A binder for this site on a putative deoxynucleotide monophosphate kinase from unclassified viruses faces a mixed chemical problem. The target's helices expose oily and aromatic side chains, which are best shielded from water, alongside many lysines, whose charged tips need water or a polar partner.

Target sequence: MTQSSGKQGLLIALGHQARVGKDTFADYIRDNYGCYTVRTSKGTYKIAGFIQKYLGLPEVKDPKLLQFIGTGLRDVYSDDIWIDKIIKKIHKILEIDPAANIIIPDMRFQNEMEKLTKIGFKTVKITRKNRPIDRDPNHISETSLKDAKFDFYIDNSDLSMHEFHAEIEKILTEL

Starting minibinder, 77 residues: SLDDDDDDDDPDISPEERRTIKKIAGVVHILLVLKMLIDATNNGEIGLSDENMAELKKMYKENKKKLKKLAEEWMGF

Backbone model:
């Protein structure tokens, strides 16, 4: 392990559609290799939680509230507000642990892909035929990366869990 | 543990940053309510006078400016 001091960890960003297996990918990496999971949506969830508390509502996932918050801050400040907060966190992690494995399971926008690849992330597109639709498929958070080129692809339409994990391992050998 | 290590106890967030996030949440909640009222009036679901609609739109613009300043502050952490 003396060679690990110069070794870059796994830096992987997953995109982009909901309900295709991104959390399963991230869980596999965490469980088998250890990782930090860093979500672009963390700030929107915190803001949503405070709003739900103010209104006396259950603090449960509300996609429409999250989209309102996400779009609202981009509109008043910059399209980069969410990704720039995450990049600051990534830099803090790497200052402490230069060989950290970091997984971003919720990359959804072209500016996110551009900035993450610039700092060394590899990108994986996961797709799944007949995925459950639980949010507006035409919202920009679902369509921004529709035609983007990723470094790797997994078609999770007909894979068993074992086969999906084998696809993950195949990607890891090519990094 | 009970409260767990969730968003409120994130060790990467100072008390000052958390206070800014709470202010952002307050302004976003005001914007949400204002947008709902304006949209409902425009859709004909409720009736508000022209004077009340003008005031709601003014409040919406003022709160967007406030949100912008809070976002700038938040990005400084």
């Amino acid at each position: 392990m003396t060679q690990s001091s110069g070794k870059q960890g796994l830096l992987i960003a997953l995109g982009h559609q909901a309900r295709v297996g991104k959390d399963t990918f991230a869980d596999y990496i965490r469980d088998n290799y250890g990782c930090y999971t860093v979500r672009t949506s963390k700030g929107t969830y915190k803001i949503a939680g405070f709003i739900q508390k103010y209104l006396g509502l259950p603090e449960v996932k509300d996609p429409k509230l999250l989209q309102f918050i996400g779009t609202g801050l981009r509109d008043v400040y910059s399209d980069d507000i969410w990704i720039d907060k995450i990049i600051k966190k990534i830099h803090k992690i790497l200052e402490i642990d230069p060989a950290a494995n970091i997984i971003i399971p919720d990359m959804r926008f072209q500016n996110e892909m551009e900035k993450l690849t610039k700092i060394g992330f590899k990108t994986v597109k996961i797709t799944r035929k007949n995925r459950p639709i639980d949010r507006d498929p035409n919202h920009i958070s679902e369509t921004s990366l529709k035609d983007a080129k990723f470094d790797f692809y997994i078609d999770n339409s007909d894979l068993s869990m074992h086969e999906f994990h084998a696809e993950i391992e195949k990607i890891l050998t090519e990094l | 543990s009970l409260d767990d290590d969730d968003d409120d106890d994130d060790p990467d967030i100072s008390p000052e940053e958390r206070r800014t996030i709470k202010k952002i949440a307050g302004v976003v909640h005001i914007l949400l309510v204002l947008k709902m009222l304006i949209d409902a009036t425009n859709n004909g679901e409720i009736g508000l006078s022209d004077e009340n609609m003008a005031e709601l739109k003014k409040m919406y613009k003022e709160n967007k400016k406030k949100l912008k300043k809070l976002a700038e502050e938040w990005m400084g952490f």

All structures and outcomes here are computed, and none has been tested by experiment.

The binder begins with an aspartate-rich loop and lays two helices against the target. Every swap is in the binder, and each design is compared with the parent sequence, the best one up to that point.

## Design 1

What does Ile13Glu + Val28Asn do to the starting binder?

Prediction: Binding is essentially unchanged, and the starting sequence remains the parent. In the loop, Glu13 replaces packing against the target's Lys46 with a salt bridge to it. In the first helix, Val28 rested on the target's Ile51 and Phe68, whereas polar Asn28 only grazes that oily patch. A gain and a loss may be cancelling.

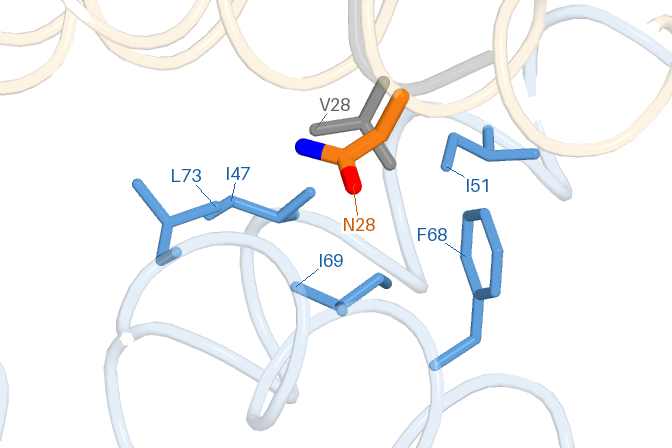
Val28Asn, with the old side chain gray, the new one orange, and target residues including Ile51 and Phe68 blue. Throughout, dashed lines are the polar contacts of just the one model drawn; only those that persist from model to model count as bonds in the text.

## Design 2

How does the first helix respond to Ala25Glu + Leu31Ile?

Prediction: Affinity decreases sharply, and both swaps are dropped. Ala25 sat against the target's Ile47 and Phe50, while Leu31 only brushed the target's Phe68. The variant has no reliable placement, so its contacts are unknown. A larger, charged side chain on a hydrophobic surface is a plausible cause.

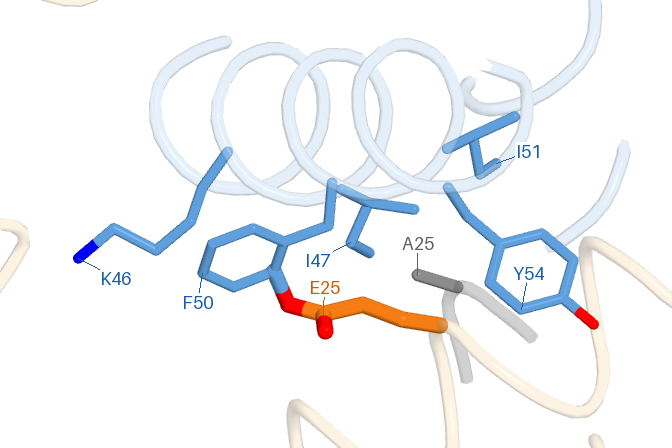
Ala25Glu near the target's Ile47, Phe50 and Ile51.

## Design 3

What follows from Asp7Leu + Ile13Val + Ile21Val + Ala25Gln?

Prediction: The calculation strongly disfavors the set, so the parent stays. Again no dependable complex emerges. The valines shorten side chains that touched the target's Lys46 and, for binder residue 21, the target's Phe50. Glutamine is uncharged, so if position 25 is responsible again, size or polarity may matter more than charge.

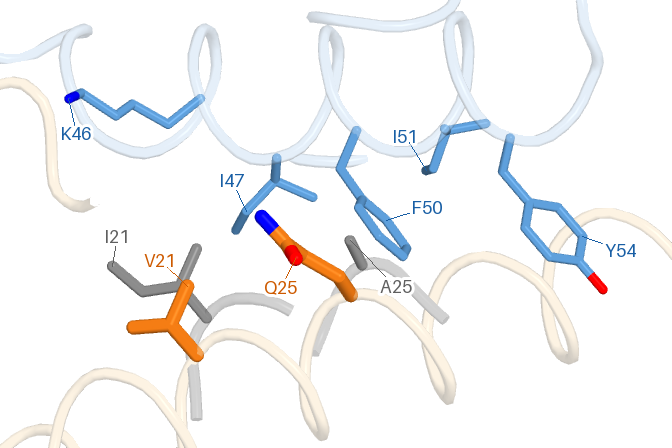
Ala25Gln and Ile21Val beside the target's Lys46, Ile47 and Phe50.

## Design 4

How does Asp8Leu + Ile13Glu + Ile21Thr + Leu32Tyr fare?

Prediction: Binding is improved, and this becomes the parent sequence. Asp8 scarcely met the target, but Leu8 lies on the target's Gly49 and Phe50. Glu13 both packs and pairs its charge with the target's Lys46, and Thr21 keeps isoleucine's partners. In the first helix, the larger Tyr32 reaches the target's Leu65 as well as Phe68. Extra hydrophobic cover and charge pairing could both contribute.

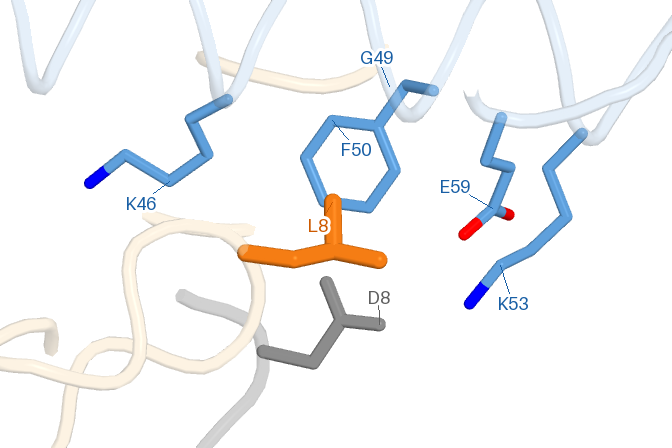
Asp8Leu near the target's Gly49, Phe50 and Lys53, with the old binder laid onto the new pose.

## Design 5

What is the effect of Leu2Asn + Leu8Asp + Tyr32Leu + Glu62Lys?

Prediction: These swaps are expected to hurt, and Design 4 remains the parent. Binder positions 2 and 62 make no lasting contact before or after. The two reversions give up the target's Gly49 and Phe50 at position 8 and the target's Leu65 at position 32, suggesting that at least one of those contacts is useful.

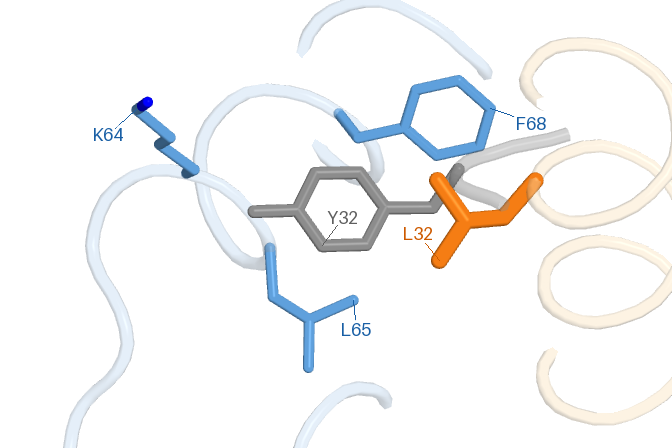
Tyr32Leu beside the target's Lys64, Leu65 and Phe68.

## Design 6

What happens with two aromatic rings, Leu8Phe + Leu31Tyr?

Prediction: Binding is greatly reduced, and neither swap is kept. The binder shifts, and Phe8 meets the target's Tyr45 instead of Gly49 and Phe50. Leu31 rested on the target's Phe68 in the parent, but Tyr31 only skims the target's Val76. The binder's Val28 and Lys35 lose that phenylalanine too, so added bulk may be unseating the first helix.

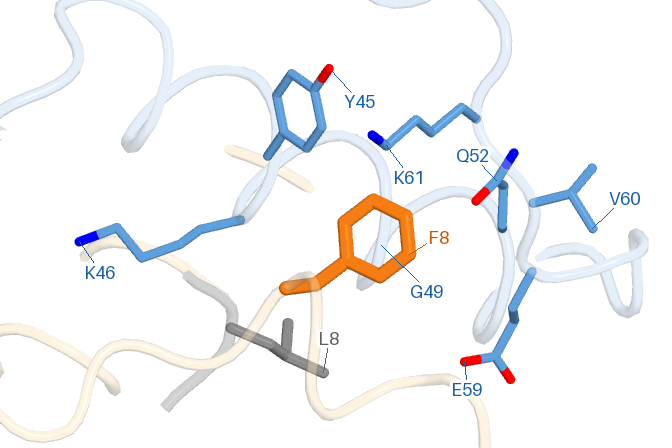
Leu8Phe among the target's Tyr45, Lys46 and Gly49.

## Design 7

Where does Ser1Met + Leu8Asn leave the binder?

Prediction: Affinity is about the same, so the parent is retained. Binder residue 1 has no stable partner in either form, and Asn8 lets go of the target's Gly49 and Phe50. Leu8's packing therefore seems dispensable. That points toward Tyr32, or the removal of Asp8's charge, as a source of Design 4's gain.

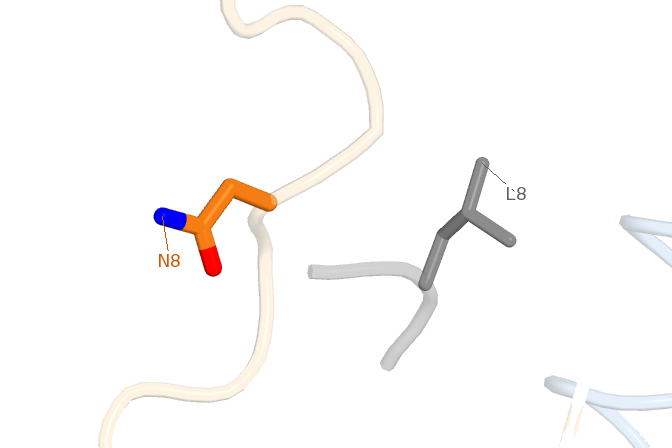
Leu8Asn, with the old binder laid onto the new pose and no target residue near enough to draw.

## Design 8

What comes of Glu13Arg + Arg18Ile + Trp74Phe + Phe77Tyr?

Prediction: The combination is predicted to diminish binding and is set aside. Arg13 loses the salt bridge to the target's Lys46, as like charges would suggest. In the second helix, Phe74 still touches the target's Trp82 and Lys85 but misses Ile81, which the larger tryptophan reached. Binder positions 18 and 77 keep their contacts, making the other two swaps likelier causes.

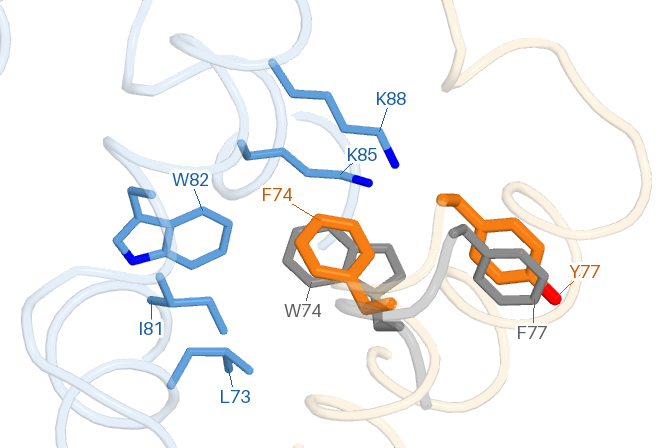
Trp74Phe and Phe77Tyr near the target's Ile81, Trp82, Lys85 and Lys88.

## Design 9

How is Glu17Gln + Ala25Leu + Leu31Arg + Phe77Ile received?

Prediction: Affinity decreases greatly, and the parent stands. The binder moves, Gln17 loses the salt bridge to the target's Lys85, and Ile77 loses a backbone hydrogen bond to the target's Lys88. Arg31 hardly reaches the target's Phe68. Leu25 still contacts the target's Ile47 and Phe50, but the binder's Thr21 comes away. Three different enlargements of Ala25 now accompany large losses, suggesting limited room, though none was tried alone.

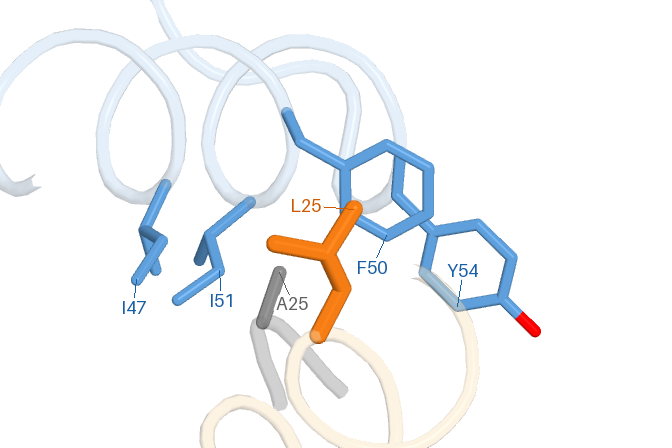
Ala25Leu beside the target's Ile47, Phe50, Ile51 and Tyr54.

## Design 10

What does Thr21Ile + Lys22His + Leu31Ala + Lys35Leu do?

Prediction: Binding is reduced, so these swaps go no further. All four first-helix positions keep their packing partners among the target's Lys46, Phe50 and Phe68, and the binder's Leu8 slips off the target's Gly49. The contacts offer no clear explanation.

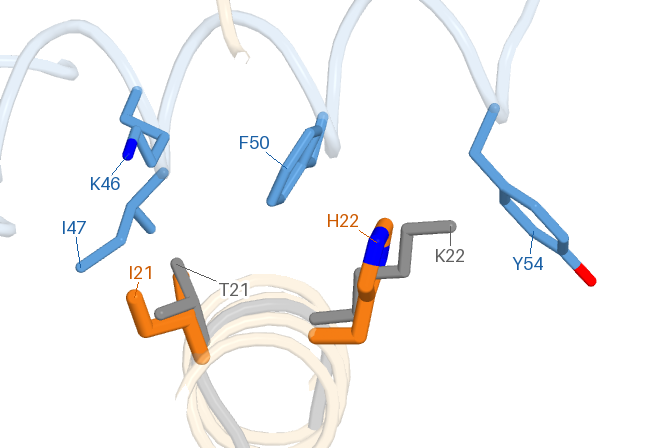
Thr21Ile and Lys22His near the target's Lys46, Phe50 and Tyr54.

## Design 11

How does Asp4Ser + Asp10Gln + Arg18Phe + Leu67Trp compare with the parent?

Prediction: It is strongly disfavored and is discarded. Asp10 formed salt bridges with the target's Lys42 and Lys46, whereas neutral Gln10 moves to the target's Tyr36, Thr37 and Lys89. Ser4 stays unengaged, Phe18 settles on the target's Phe50, and Trp67 adds the target's Gly72 to Leu73 and Val76. The new contacts may not repay the lost charge pairs, or tryptophan may crowd the second helix.

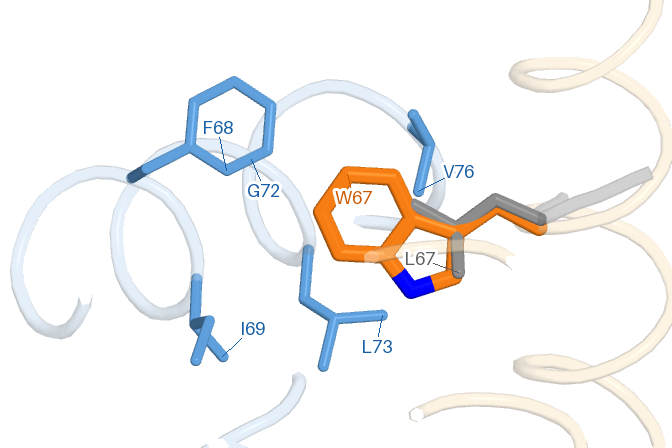
Leu67Trp beside the target's Gly72, Leu73 and Val76.

## Design 12

What results from two smaller side chains, Ile24Gly + Met75Ala?

Prediction: The pair is expected to hurt badly and is not carried forward. No trustworthy bound arrangement is found. Ile24 covered the target's Ile47, and Met75 spanned the target's Tyr77, Ile81 and Lys85. Trimming them probably strips packing from both helices, and glycine also tends to destabilize a helix.

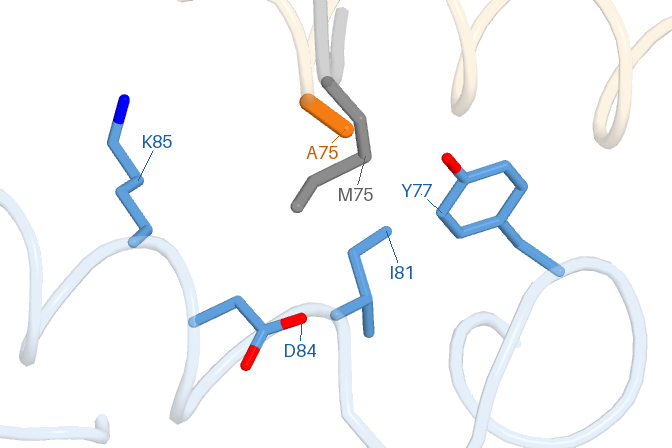
Met75Ala near the target's Tyr77, Ile81, Asp84 and Lys85.

## Design 13

What is the net effect of Asp4Glu + Glu17Val + Lys22Trp + Val28Ile?

Prediction: Binding is roughly unchanged, and Design 4 continues as parent. In a shifted pose, Trp22 spreads from the target's Phe50 onto Lys53 and Tyr54, and Ile28 adds the target's Ile69 and Leu73. Glu4 makes only glancing contact. Val17 gives up its pairing with the target's Lys85, and the binder's Asp10 loses the target's Lys42. Wider packing may offset the missing salt bridges.

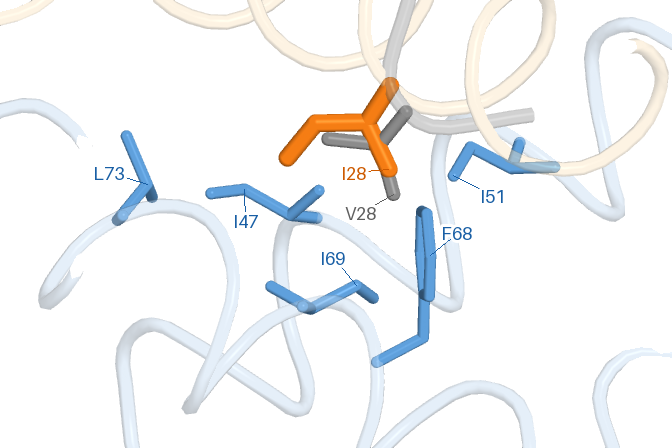
Val28Ile among the target's Ile51, Phe68, Ile69 and Leu73.

## Design 14

Which way does Thr21Met + Val28Met + His29Lys + Trp74Gln move the result?

Prediction: Affinity decreases, and the parent is kept. Met21 leaves the target's Phe50 for Gly43 and Ile47, Met28 trades the target's Ile51 for Ile69 and Leu73, and Lys29 adds the target's Tyr54. The clearest loss is at Gln74, which only grazes the target's Lys85 where tryptophan also covered Ile81 and Trp82. As in Design 8, a broad ring seems to suit that patch.

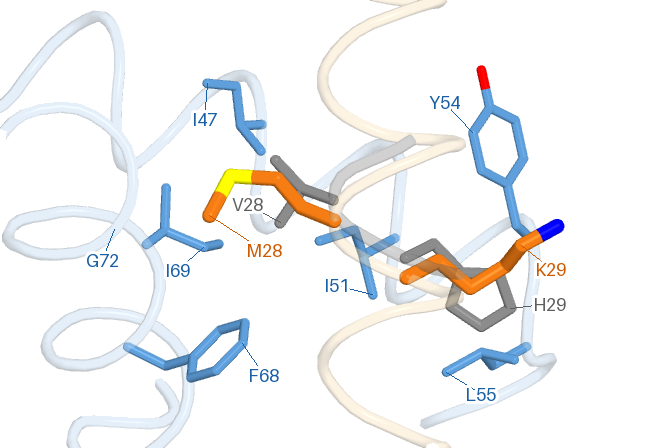
Val28Met and His29Lys near the target's Ile51, Tyr54, Leu55 and Phe68.

## Design 15

What does Asp7Ile + Asp9Asn do in the loop?

Prediction: The pair is predicted to boost binding and becomes the parent sequence. Neither aspartate had a steady partner. Ile7 now lies against the target's Lys42 and Lys46, whose long carbon stems can accept hydrophobic packing, while Asn9 remains free. The binder's Ala25 loses its packing contacts, which therefore seem optional. The gain may come from Ile7, from less crowded negative charge, or both.

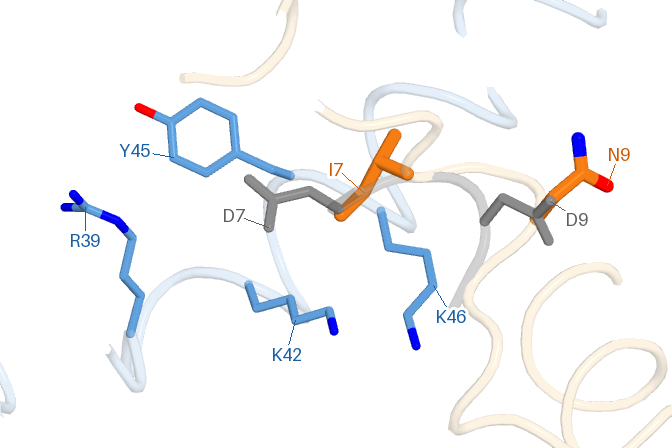
Asp7Ile and Asp9Asn near the target's Lys42, Tyr45 and Lys46.

## Design 16

What does Asp10Tyr + Glu17Tyr do to this parent?

Prediction: Binding is reduced, and both swaps are dropped. Tyr10 finds no lasting partner in place of the target's Lys42 and Lys46, and Tyr17 offers the target's Lys85 a hydrogen bond instead of a salt bridge. The binder's Ile7 and Leu8 also lose packing. Unlike the acids removed in Design 15, these two were paired and probably help position the loop.

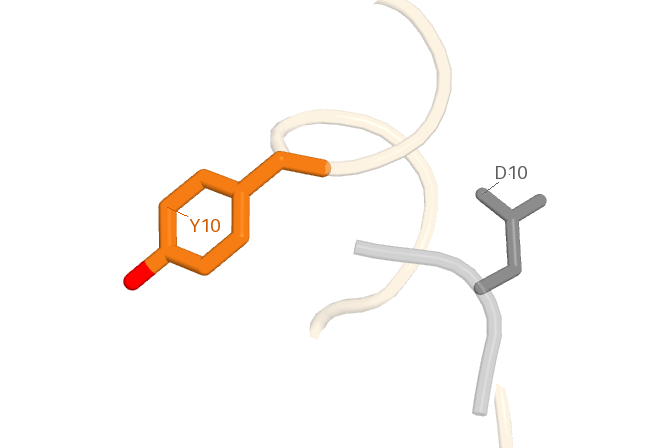
Asp10Tyr, with the old binder laid onto the new pose and no target residue within drawing range.

## The resulting binder

Design 15 is the best overall, with a confidently modelled interface and much better predicted binding than the start. It carries Asp7Ile + Asp8Leu + Asp9Asn + Ile13Glu + Ile21Thr + Leu32Tyr.

Final sequence: SLDDDDILNDPDESPEERRTTKKIAGVVHILYVLKMLIDATNNGEIGLSDENMAELKKMYKENKKKLKKLAEEWMGF

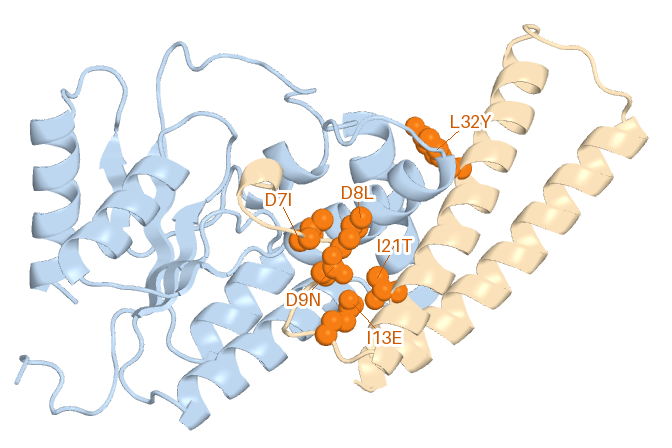
The final complex, with the target pale blue, the binder pale orange, and side chains that differ from the start as orange spheres.

## What this target wants

Because swaps came in groups, preferences at single positions remain inferences. In the loop, the predictions favor acids at binder positions 10 and 13, facing the target's Lys42 and Lys46, with Ile7 along those lysines' stems. Leucine or asparagine serves at position 8.

In the first helix, they favor a small residue at binder position 25 and hydrophobic side chains at 24, 28 and 31, with Tyr32 extending the cover of the target's Phe68 to Leu65. Glu17 pairs with the target's Lys85, though its loss may be offset by packing elsewhere. In the second helix, they favor keeping Leu67 on the target's Leu73 and Val76, and the large Trp74 and Met75 around the target's Ile81 and Lys85.

The calculations argue against enlarging the binder's Ala25, replacing Leu31, shrinking Ile24, Trp74 or Met75, removing Asp10's charge, or putting a positive charge at position 13.